Antibody Fv variants against a P-II nitrogen regulatory protein

The target was a nitrogen regulatory protein of the P-II family from Polynucleobacter.

Target sequence: MEVKAVVRPNKLAALRTALLEVPGFPGMTVTKVEGCSAANRTEKVNIKDELTDYSAKIKIEMICNDEAAQVLMDRIVAICQTGQIGDGIVWCTEVPKAFFIAKSSL

Starting Fv, numbered sequentially along each chain: VH: QVQLVQSGAEVKKPGSSVKVSCKASGGSVSRSTIHWVRQAPGQGLEWIGRILFKSGSTNYNQKFKGRATITADKSTSTAYMELSSLRSEDTAVYYCARMILGTPPSTLYWGQGTLVTVSS VL: QIQLTQSPSSLSASVGDRVTITCSASSSINLLYWYQQKPGKAPKAWIYYASNLYSGVPSRFSGSGSGTDYTLTISSLQPEDFATYYCQQTDSYPYTFGGGTKVEIK

The two are predicted to dock like this:
């Protein structure tokens, strides 16, 4: 399973702590990105949003077994959710085969 | 709508075994995890274990390891929980519950329950 | 194994009362759920991630907490709320439930 998320940068520290505790956590790749929420673009009210074309986000990526993926996705949502537009997105895809380069298996 | 249908109530003697079935429908069955939870009369909920339909991989509460066997038949979308060496304290309602892999939150969607009575 | 301790084990209350139920975890968790169970029926999903109501759950219910200490609150008890409430964690196997809190009519 490949688990991906795009989240607010200020959530990264809490995510690192919470995800490291998950049995089967494989490590994660972190990429600095810019994001624009479609709901943010269509909302009328927020002057701050109209002054900002894109906001900074963090993309994280992990490759893990199905069991770990369940917990990892849940923790990402639980920690990153504020109820505000721009909280981000988490998704997963199947990966038929994956191996750590230094180890014999995941 | 997710739906689980369990087999009917059973009366068993101490020392025997019981096998409860749980047929799952709705959504992708290949991404289903089936959990088994029991509730003795007037008591709380106790997790027994679970099986992943996709791989057949199981995890058991250590309390039941050696007595509980959880299996799945992908062709009929049915999970089974077998409990051996039954004692009177195993009298309970046995629930199966479905969790959909890769769909947060990790919610349990419960079957109707199966009463298993162990009496001499 | 993560133990969940609910308090009180039972309570009697009148319609219109404010009710608070607590759930304490033996170690820090992120993934706390609440289930409602009526006699002779399977538990129903009620609250996820400590504070999020499932669809169809009345707004008089609320949840809060993080780490080890969690609460479920009913702001104004209604006749249909008389049930047993269970907390549950999915942070690690074995999944564990609180002992339940039975809410009864006074």
């Amino acid at each position: 399973m490949e688990v991906k998320a795009v989240v607010r940068p200020n959530k990264l520290a809490a995510l690192r702590t919470a995800l490291l505790e998950v049995p089967g956590f494989p490590g994660m790749t972190v990429t600095k990105v810019e994001g624009c929420s479609a709901a943010n673009r269509t909302e009328k009210v927020n002057i701050k949003d109209e002054l900002t074309d894109y906001s900074a986000k963090i993309k994280i990526e992990m490759i893990c077994n199905d069991e770990a993926a369940q917990v990892l996705m849940d923790r990402i949502v639980a920690i990153c959710q504020t109820g505000q537009i721009g909280d981000g997105i988490v998704w997963c895809t199947e990966v038929p085969k994956a191996f750590f380069i230094a180890k014999s298996s995941l | 709508q997710v739906q689980l249908v369990q087999s009917g109530a059973e009366v068993k003697k101490p020392g025997s075994s019981v096998k409860v079935s749980c047929k799952a429908s709705g959504g992708s069955v290949s991404r289903s995890t089936i959990h088994w939870v029991r509730q003795a009369p007037g008591q709380g909920l106790e997790w027994i274990g679970r099986i992943l339909f996709k791989s057949g991989s199981t995890n058991y509460n250590q309390k039941f390891k050696g007595r509980a066997t959880i299996t799945a038949d992908k062709s009929t979308s049915t999970a089974y929980m077998e409990l051996s060496s039954l004692r009177s304290e195993d009298t309970a309602v046995y629930y199966c519950a479905r969790m959909i892999l890769g769909t947060p939150p990790s919610t349990l969607y419960w079957g109707q329950g199966t009463l298993v009575t162990v009496s001499s | 194994q993560i133990q969940l301790t609910q308090s009180p084990s039972s309570l009697s209350a009148s319609v219109g009362d404010r009710v608070t139920i607590t759930c304490s975890a033996s170690s820090s968790i992120n993934l706390l759920y609440w289930y409602q169970q009526k006699p002779g029926k399977a538990p129903k999903a009620w609250i996820y991630y400590a504070s999020n109501l499932y669809s169809g759950v009345p707004s008089r219910f609320s949840g809060s907490g993080s780490g080890t200490d969690y609460t479920l609150t009913i702001s104004s008890l209604q006749p249909e709320d008389f049930a047993t409430y269970y907390c549950q964690q999915t942070d690690s196997y074995p999944y564990t439930f609180g002992g339940g809190t039975k809410v009864e009519i006074k």

All structures and binding outcomes described here were computed, not measured.

The first design made the light-chain edit Y33I in CDR-L1 and came out far behind the starting Fv in the prediction. Tyr33 had only grazed target Asp74, yet with isoleucine the Fv could not be placed reliably on the target. So faint a contact does not explain the loss, though the ring may have supported neighbouring loops. The starting Fv remained the template, the best design so far and the base for further edits.

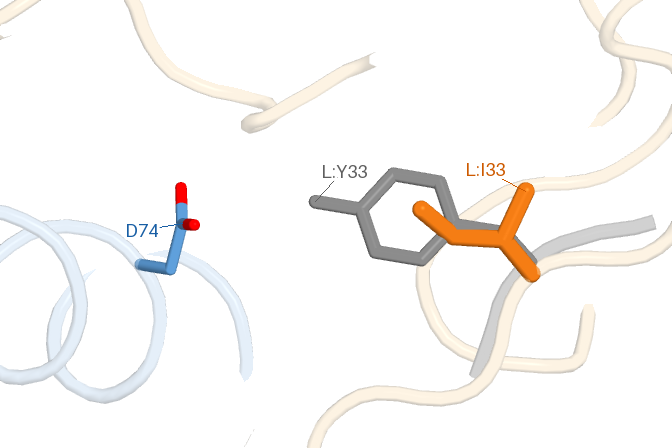
Light-chain Y33I beside target Asp74, with the old side chain in gray, the new one in orange and the target in blue. Throughout, dashed lines are the polar contacts of just the one model drawn; the text counts only contacts that most of the models share.

Heavy-chain R50G with light-chain N52D gave a large predicted loss. Arg50 in CDR-H2 had formed a salt bridge with target Glu67, and Asn52 in CDR-L2 had hydrogen bonded to target Gln81. No dependable complex emerged after the edits. Removing a positive charge and adding a negative one probably suited this acidic surface poorly, but the two effects could not be separated.

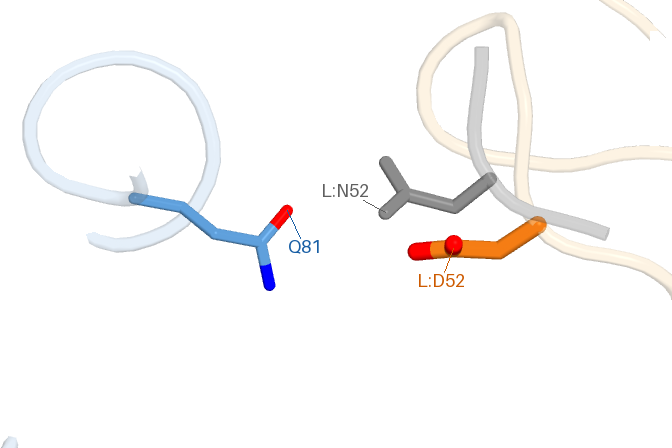
Light-chain N52D beside target Gln81.

Light-chain N30H, in CDR-L1, was a better predicted binder and became the template. Asparagine had merely brushed target Ala18, Arg75, Ala78 and Ile79, whereas histidine settled against Ala18 and Arg75. A flat ring likely offered these helical residues more surface than the short amide could.

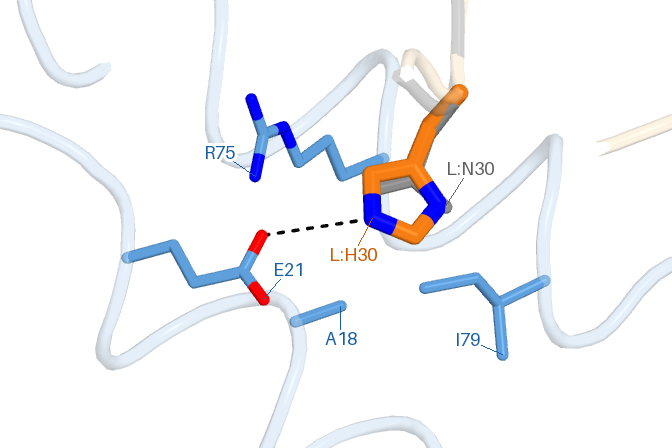
Light-chain N30H with target Ala18, Glu21, Arg75 and Ile79.

Heavy-chain I100N/S106R with light-chain L31Q was expected to reduce affinity sharply. In CDR-H3, the Ile100 backbone had hydrogen bonded to target Gln70, and Ser106 to target Gln70 and Asp74. Light-chain Leu31 had rested against target Asp74 and Arg75. The edited Fv had no trustworthy placement. Crowding by arginine or the loss of either hydrophobic side chain could have been responsible.

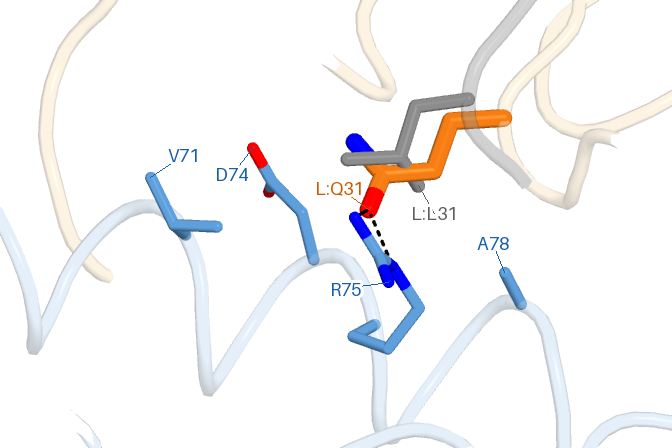
Light-chain L31Q with target Val71, Asp74, Arg75 and Ala78.

Light-chain H30Y/L31V/Y95W came out ahead in the prediction, and all three edits entered the template. Tyr30 kept the contacts with target Ala18 and Arg75 and also reached Ile79. The shorter Val31 held target Asp74 but gave up Arg75, and position 95 in CDR-L3 had no steady contact before or after. The heavy-chain Thr103 backbone gained a hydrogen bond to target Gln70, while heavy-chain Leu101 drew away from Gln70 and light-chain Tyr49 from target Ala78. The longer reach of tyrosine was a plausible cause, though no design isolated it.

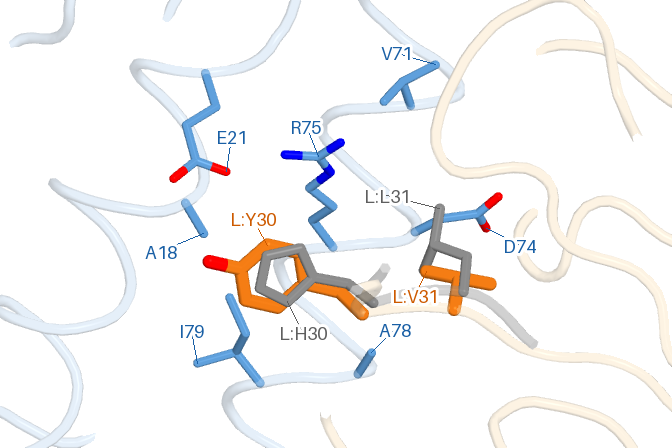
Light-chain H30Y/L31V with target Ala18, Asp74, Arg75 and Ile79.

With heavy-chain L101W in CDR-H3, the Fv was a poorer predicted binder. Tryptophan lay against target Met1 and Asp66, just as leucine had. Light-chain Asp91 gained close contact with target Arg75, but the backbone bond from heavy-chain Thr103 to target Gln70 disappeared. The larger ring found no new partner and may have nudged the loop out of position.

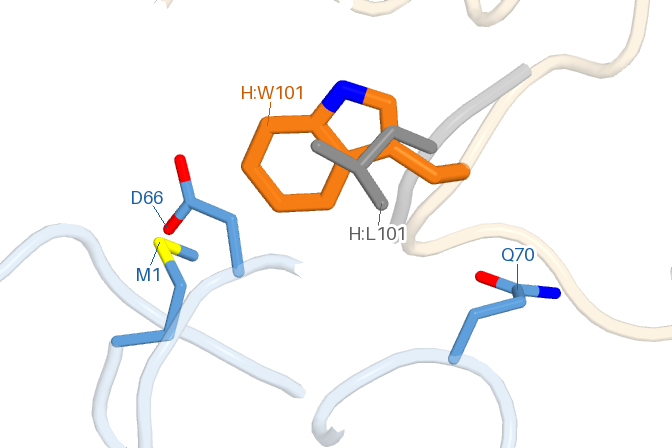
Heavy-chain L101W with target Met1, Asp66 and Gln70.

Heavy-chain P104W/P105K, further along CDR-H3, fell far behind the template in the prediction. Pro104 had sat on the hydrophobic target residues Met73 and Val77, which tryptophan only skimmed. Lys105 lost the light touch that proline had on target Gln70 and Asp74. Light-chain Tyr49 gained a backbone hydrogen bond to target Gln81, but heavy-chain Arg50 lost its salt bridge to target Glu67 and heavy-chain Leu101 left target Met1. Replacing both rigid prolines with large residues may have reshaped the loop.

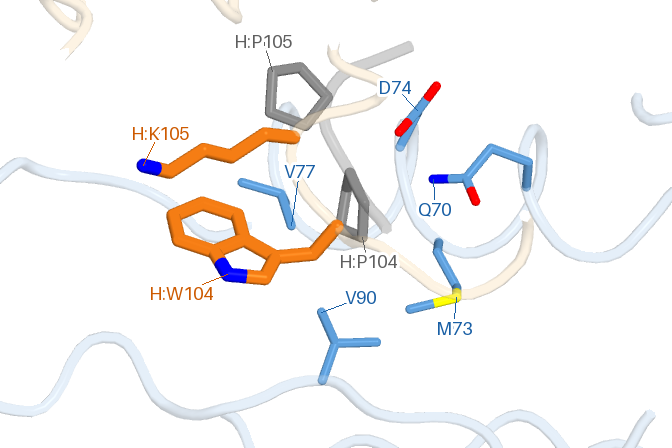
Heavy-chain P104W/P105K with target Gln70, Met73, Asp74, Val77 and Val90.

Heavy-chain P105G with light-chain V31L left predicted binding about level, so neither edit was kept. Gly105 made a backbone hydrogen bond to target Asp74, which proline had only brushed, and Leu31 recovered target Arg75. Contacts returned between heavy-chain Leu101 and target Gln70 and between light-chain Tyr49 and target Ala78, and light-chain Tyr93 hydrogen bonded to target Glu67. In exchange, heavy-chain Lys54, Ser57 and Met99 lost interactions with target Glu94, Glu67 and Gln70, respectively. The changes appeared to cancel.

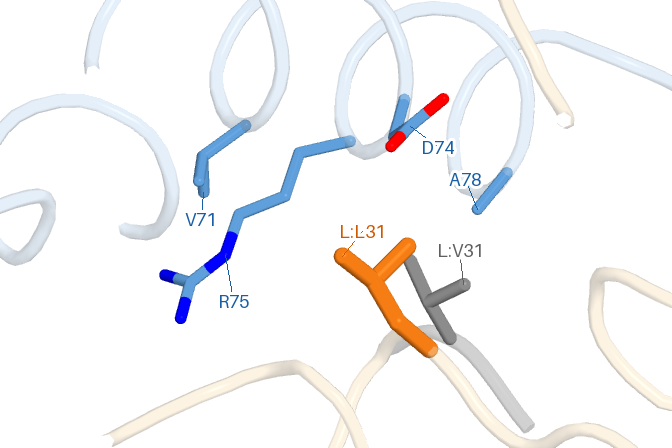
Light-chain V31L with target Val71, Asp74, Arg75 and Ala78.

The design with light-chain I29D/Y30N was expected to be a much weaker binder. Asn30 retained none of the tyrosine's hold on target Ala18, Arg75 and Ile79, and heavy-chain Ser57 lost its hydrogen bond to target Glu67. This fitted a preference for a ring at light-chain position 30. Position 29 had no steady target contact in either form, but a charge in place of isoleucine could also have unsettled CDR-L1.

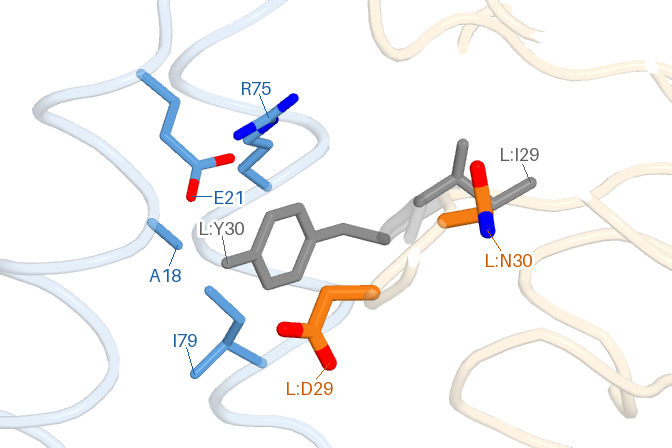
Light-chain I29D/Y30N with target Ala18, Glu21, Arg75 and Ile79.

Heavy-chain R50Y/M99H/P105Y produced a large predicted loss. Tyr50 hardly reached target Glu67, where arginine had made a salt bridge. His99 leaned on target Gln70 as methionine had, Tyr105 stayed at the fringe of target Asp74, and heavy-chain Pro104 gained contact with target Val90. The missing charge pair was a likely contributor, although the bulky ring at 105 could have mattered too.

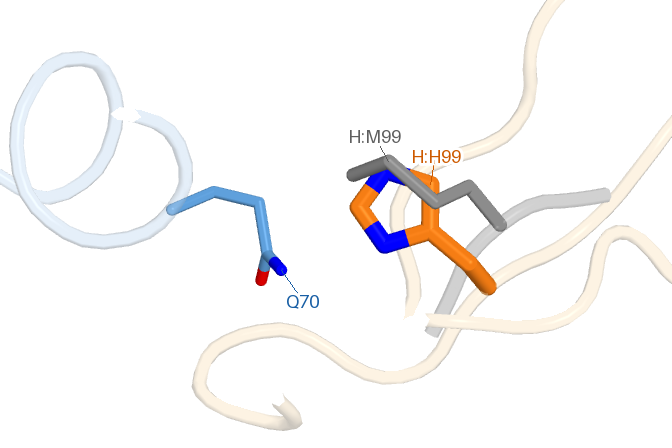
Heavy-chain M99H beside target Gln70.

Heavy-chain S106Q alone made a far poorer predicted binder. Serine had hydrogen bonded to target Gln70 and Asp74, while glutamine simply rested against Asp74. The backbone bonds from heavy-chain Gly102 and Thr103 to Gln70 vanished as well. Heavy-chain Thr33 picked up a hydrogen bond to Gln70, and heavy-chain Leu101 met target Ala69 and Gln70, without making up the difference. The small hydroxyl side chain seemed to let CDR-H3 lie close along the target helix in a way the longer amide could not.

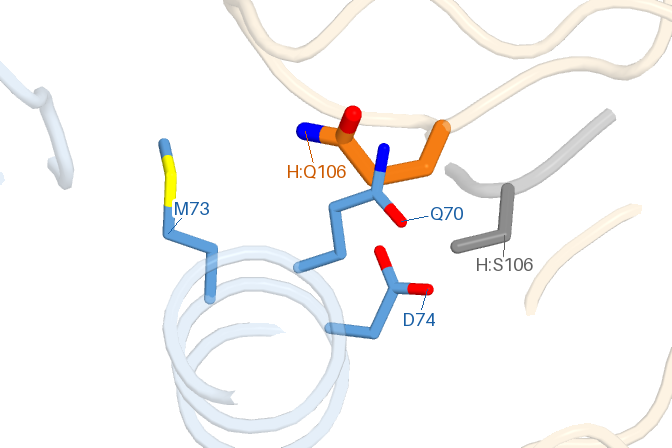
Heavy-chain S106Q with target Gln70, Met73 and Asp74.

Next door, heavy-chain P105H was expected to reduce affinity greatly. Both proline and histidine made only glancing contact with target Gln70 and Asp74, so the cost was probably indirect: heavy-chain Ser106 lost its hydrogen bond to Gln70, and heavy-chain Leu101 slipped off target Met1. Together with the lysine, tyrosine and glycine designs, this suggested that the loop tolerated little bulk at 105.

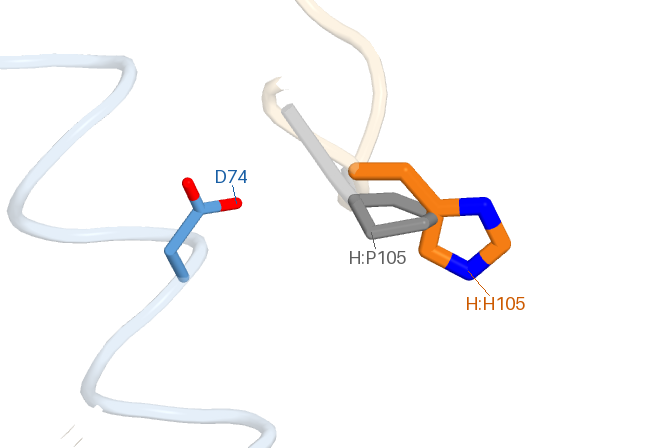
Heavy-chain P105H beside target Asp74.

Heavy-chain P104L with light-chain V31L brought a predicted gain and became the template. Leu104 lay against target Met73 and Asp74, where proline had met Met73 and Val77, and Leu31 again spanned target Asp74 and Arg75. The surrounding contacts shifted just as they had when V31L accompanied heavy-chain P105G, including the new hydrogen bond from light-chain Tyr93 to target Glu67. Since that earlier pair had come out level, a flexible hydrophobic side chain at 104 may have helped, but P104L was never tried alone.

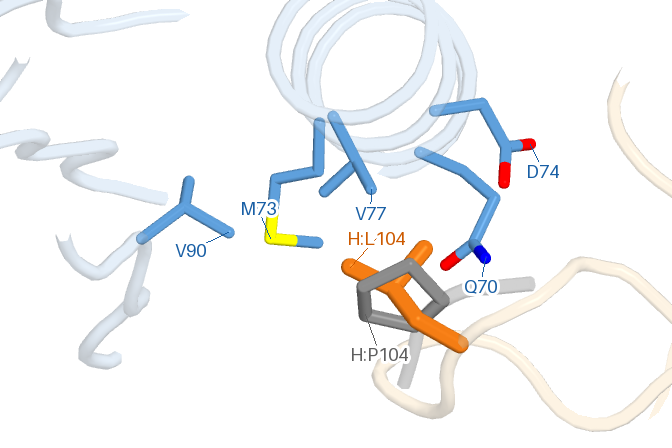
Heavy-chain P104L with target Gln70, Met73, Asp74, Val77 and Val90.

Heavy-chain G102N made no clear difference to predicted affinity and was not carried forward. Asparagine preserved the backbone hydrogen bond to target Gln70 and added contact with target Cys92. There was apparently room for a side chain at this point in CDR-H3, but little reward for filling it.

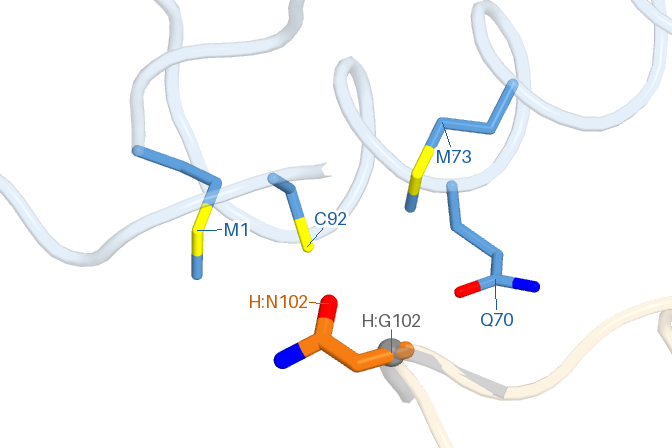
Heavy-chain G102N with target Met1, Gln70, Met73 and Cys92.

Heavy-chain L52Y/L104Y with light-chain N52D came out far behind in the prediction. In CDR-H2, Tyr52 hydrogen bonded to target Asp66 and lay against Asp66 and Glu67, where leucine had scarcely met Glu67. Heavy-chain Leu101 also gained contact with both acids. However, Tyr104 traded target Met73 and Asp74 for Val77, and light-chain Asp52 lost the hydrogen bond to target Gln81. Also gone were the heavy-chain Ser106 backbone bond to target Asp74, the light-chain Tyr49 contact with target Ala78 and the light-chain Tyr93 bond to target Glu67. Gains at one end of the site seemed to be outweighed by loosening along the helix.

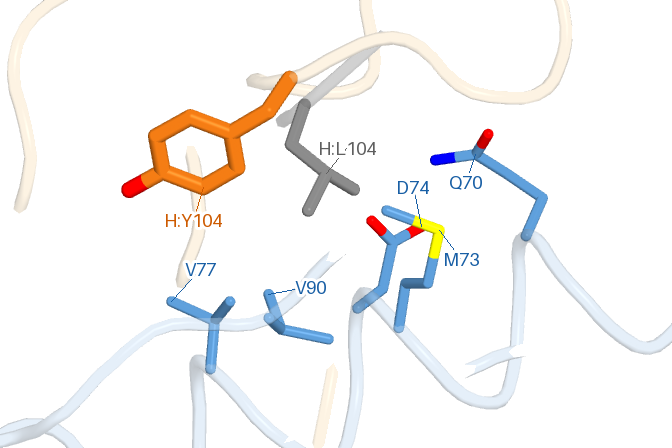
Heavy-chain L104Y with target Gln70, Met73, Asp74, Val77 and Val90.

With light-chain L31Y, the Fv was expected to be a far weaker binder. Leucine had fitted against target Asp74 and Arg75, and tyrosine left no convincing bound arrangement. Both leucine and valine had appeared here in templates, so the position probably had space for an aliphatic side chain but not for a long aromatic one.

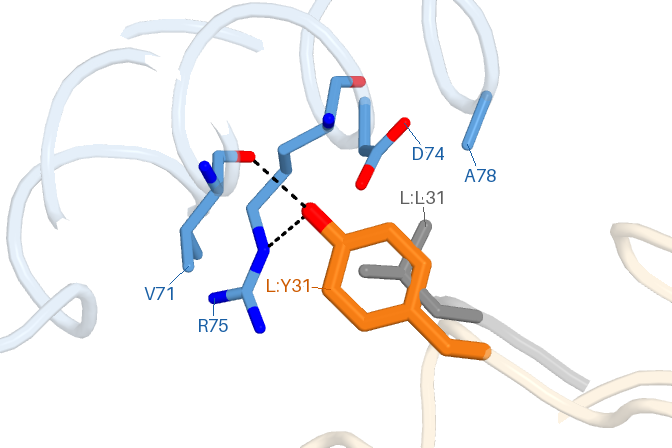
Light-chain L31Y with target Val71, Asp74, Arg75 and Ala78.

Light-chain D91Y in CDR-L3 led to a large predicted loss. Tyrosine kept the backbone hydrogen bond to target Arg75, lay against that residue and hydrogen bonded to target Glu21, but the aspartate's salt bridge to Arg75 was gone. Light-chain Tyr30 also lost contact with Arg75, and light-chain Tyr93 no longer rested on target Glu67. The charge pair and the undisturbed neighbours appeared to be worth more than the ring's new contacts.

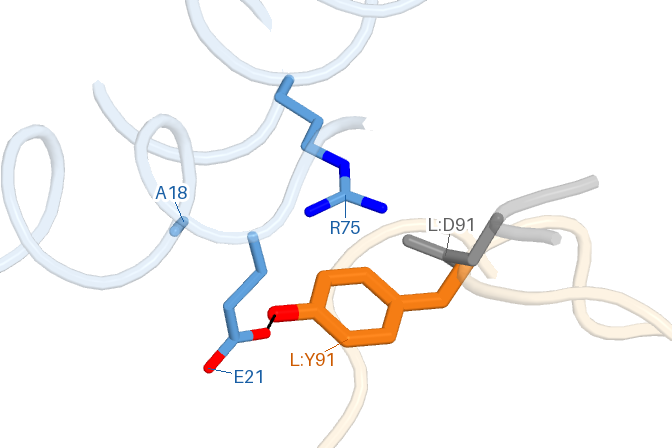
Light-chain D91Y with target Ala18, Glu21 and Arg75.

Light-chain Y93K, in the same loop, was roughly tied with the template in the prediction and was not adopted. Tyrosine had both hydrogen bonded to target Glu67 and leaned against it, while lysine formed a salt bridge. The two ways of engaging the carboxylate seemed about equivalent.

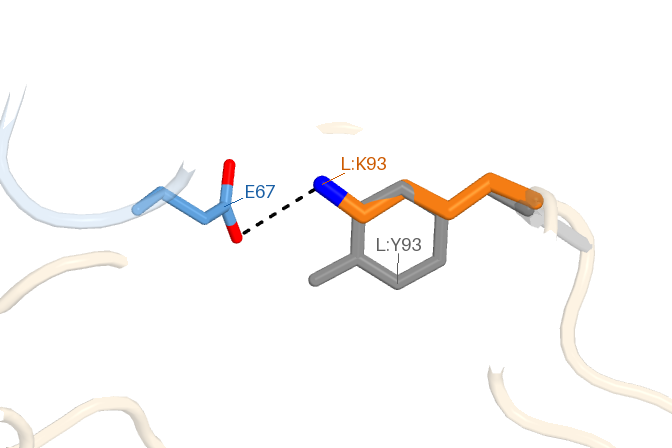
Light-chain Y93K beside target Glu67.

The best design overall was the template formed by heavy-chain P104L with light-chain V31L. Because light-chain position 31 had returned to leucine, it differed from the start by heavy-chain P104L and light-chain N30Y/Y95W. It was a far better predicted binder than the starting Fv, with moderate confidence in the modelled interface.

Final sequence: VH: QVQLVQSGAEVKKPGSSVKVSCKASGGSVSRSTIHWVRQAPGQGLEWIGRILFKSGSTNYNQKFKGRATITADKSTSTAYMELSSLRSEDTAVYYCARMILGTLPSTLYWGQGTLVTVSS VL: QIQLTQSPSSLSASVGDRVTITCSASSSIYLLYWYQQKPGKAPKAWIYYASNLYSGVPSRFSGSGSGTDYTLTISSLQPEDFATYYCQQTDSYPWTFGGGTKVEIK

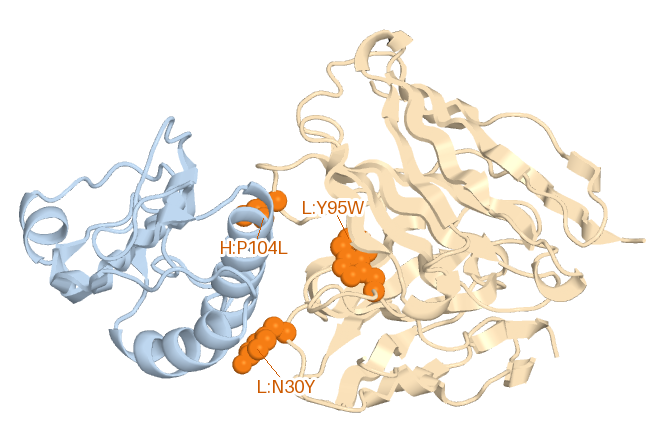
The whole final complex, with the target in pale blue, the Fv in pale orange and the side chains that differ from the start as orange spheres.

The predictions favored a binder that held CDR-H3 close to the target helix bearing Gln70, Met73 and Asp74. On the heavy chain, that meant backbone hydrogen bonds from positions 102 and 103, a small serine at 106, proline or possibly glycine at 105, and medium-sized hydrophobic leucines at 101 and 104. On the light chain, they favored an aromatic ring at 30 over target Ala18, Arg75 and Ile79, with an aliphatic residue at 31. The best design also retained light-chain Tyr33, Tyr49 against target Asp74, Val77 and Ala78, and Asn52 bonded to target Gln81.

The preferred charge pairs were light-chain Asp91 with target Arg75 and, on evidence from combined edits only, heavy-chain Arg50 with target Glu67. Either tyrosine or lysine served at light-chain 93. The main things to avoid were breaking those pairs and adding bulk at heavy-chain 101, 105 or 106 or light-chain 31, and probably placing an aromatic ring at heavy-chain 104. Extra contacts alone did not ensure a predicted gain, particularly when they displaced existing hydrogen bonds or salt bridges.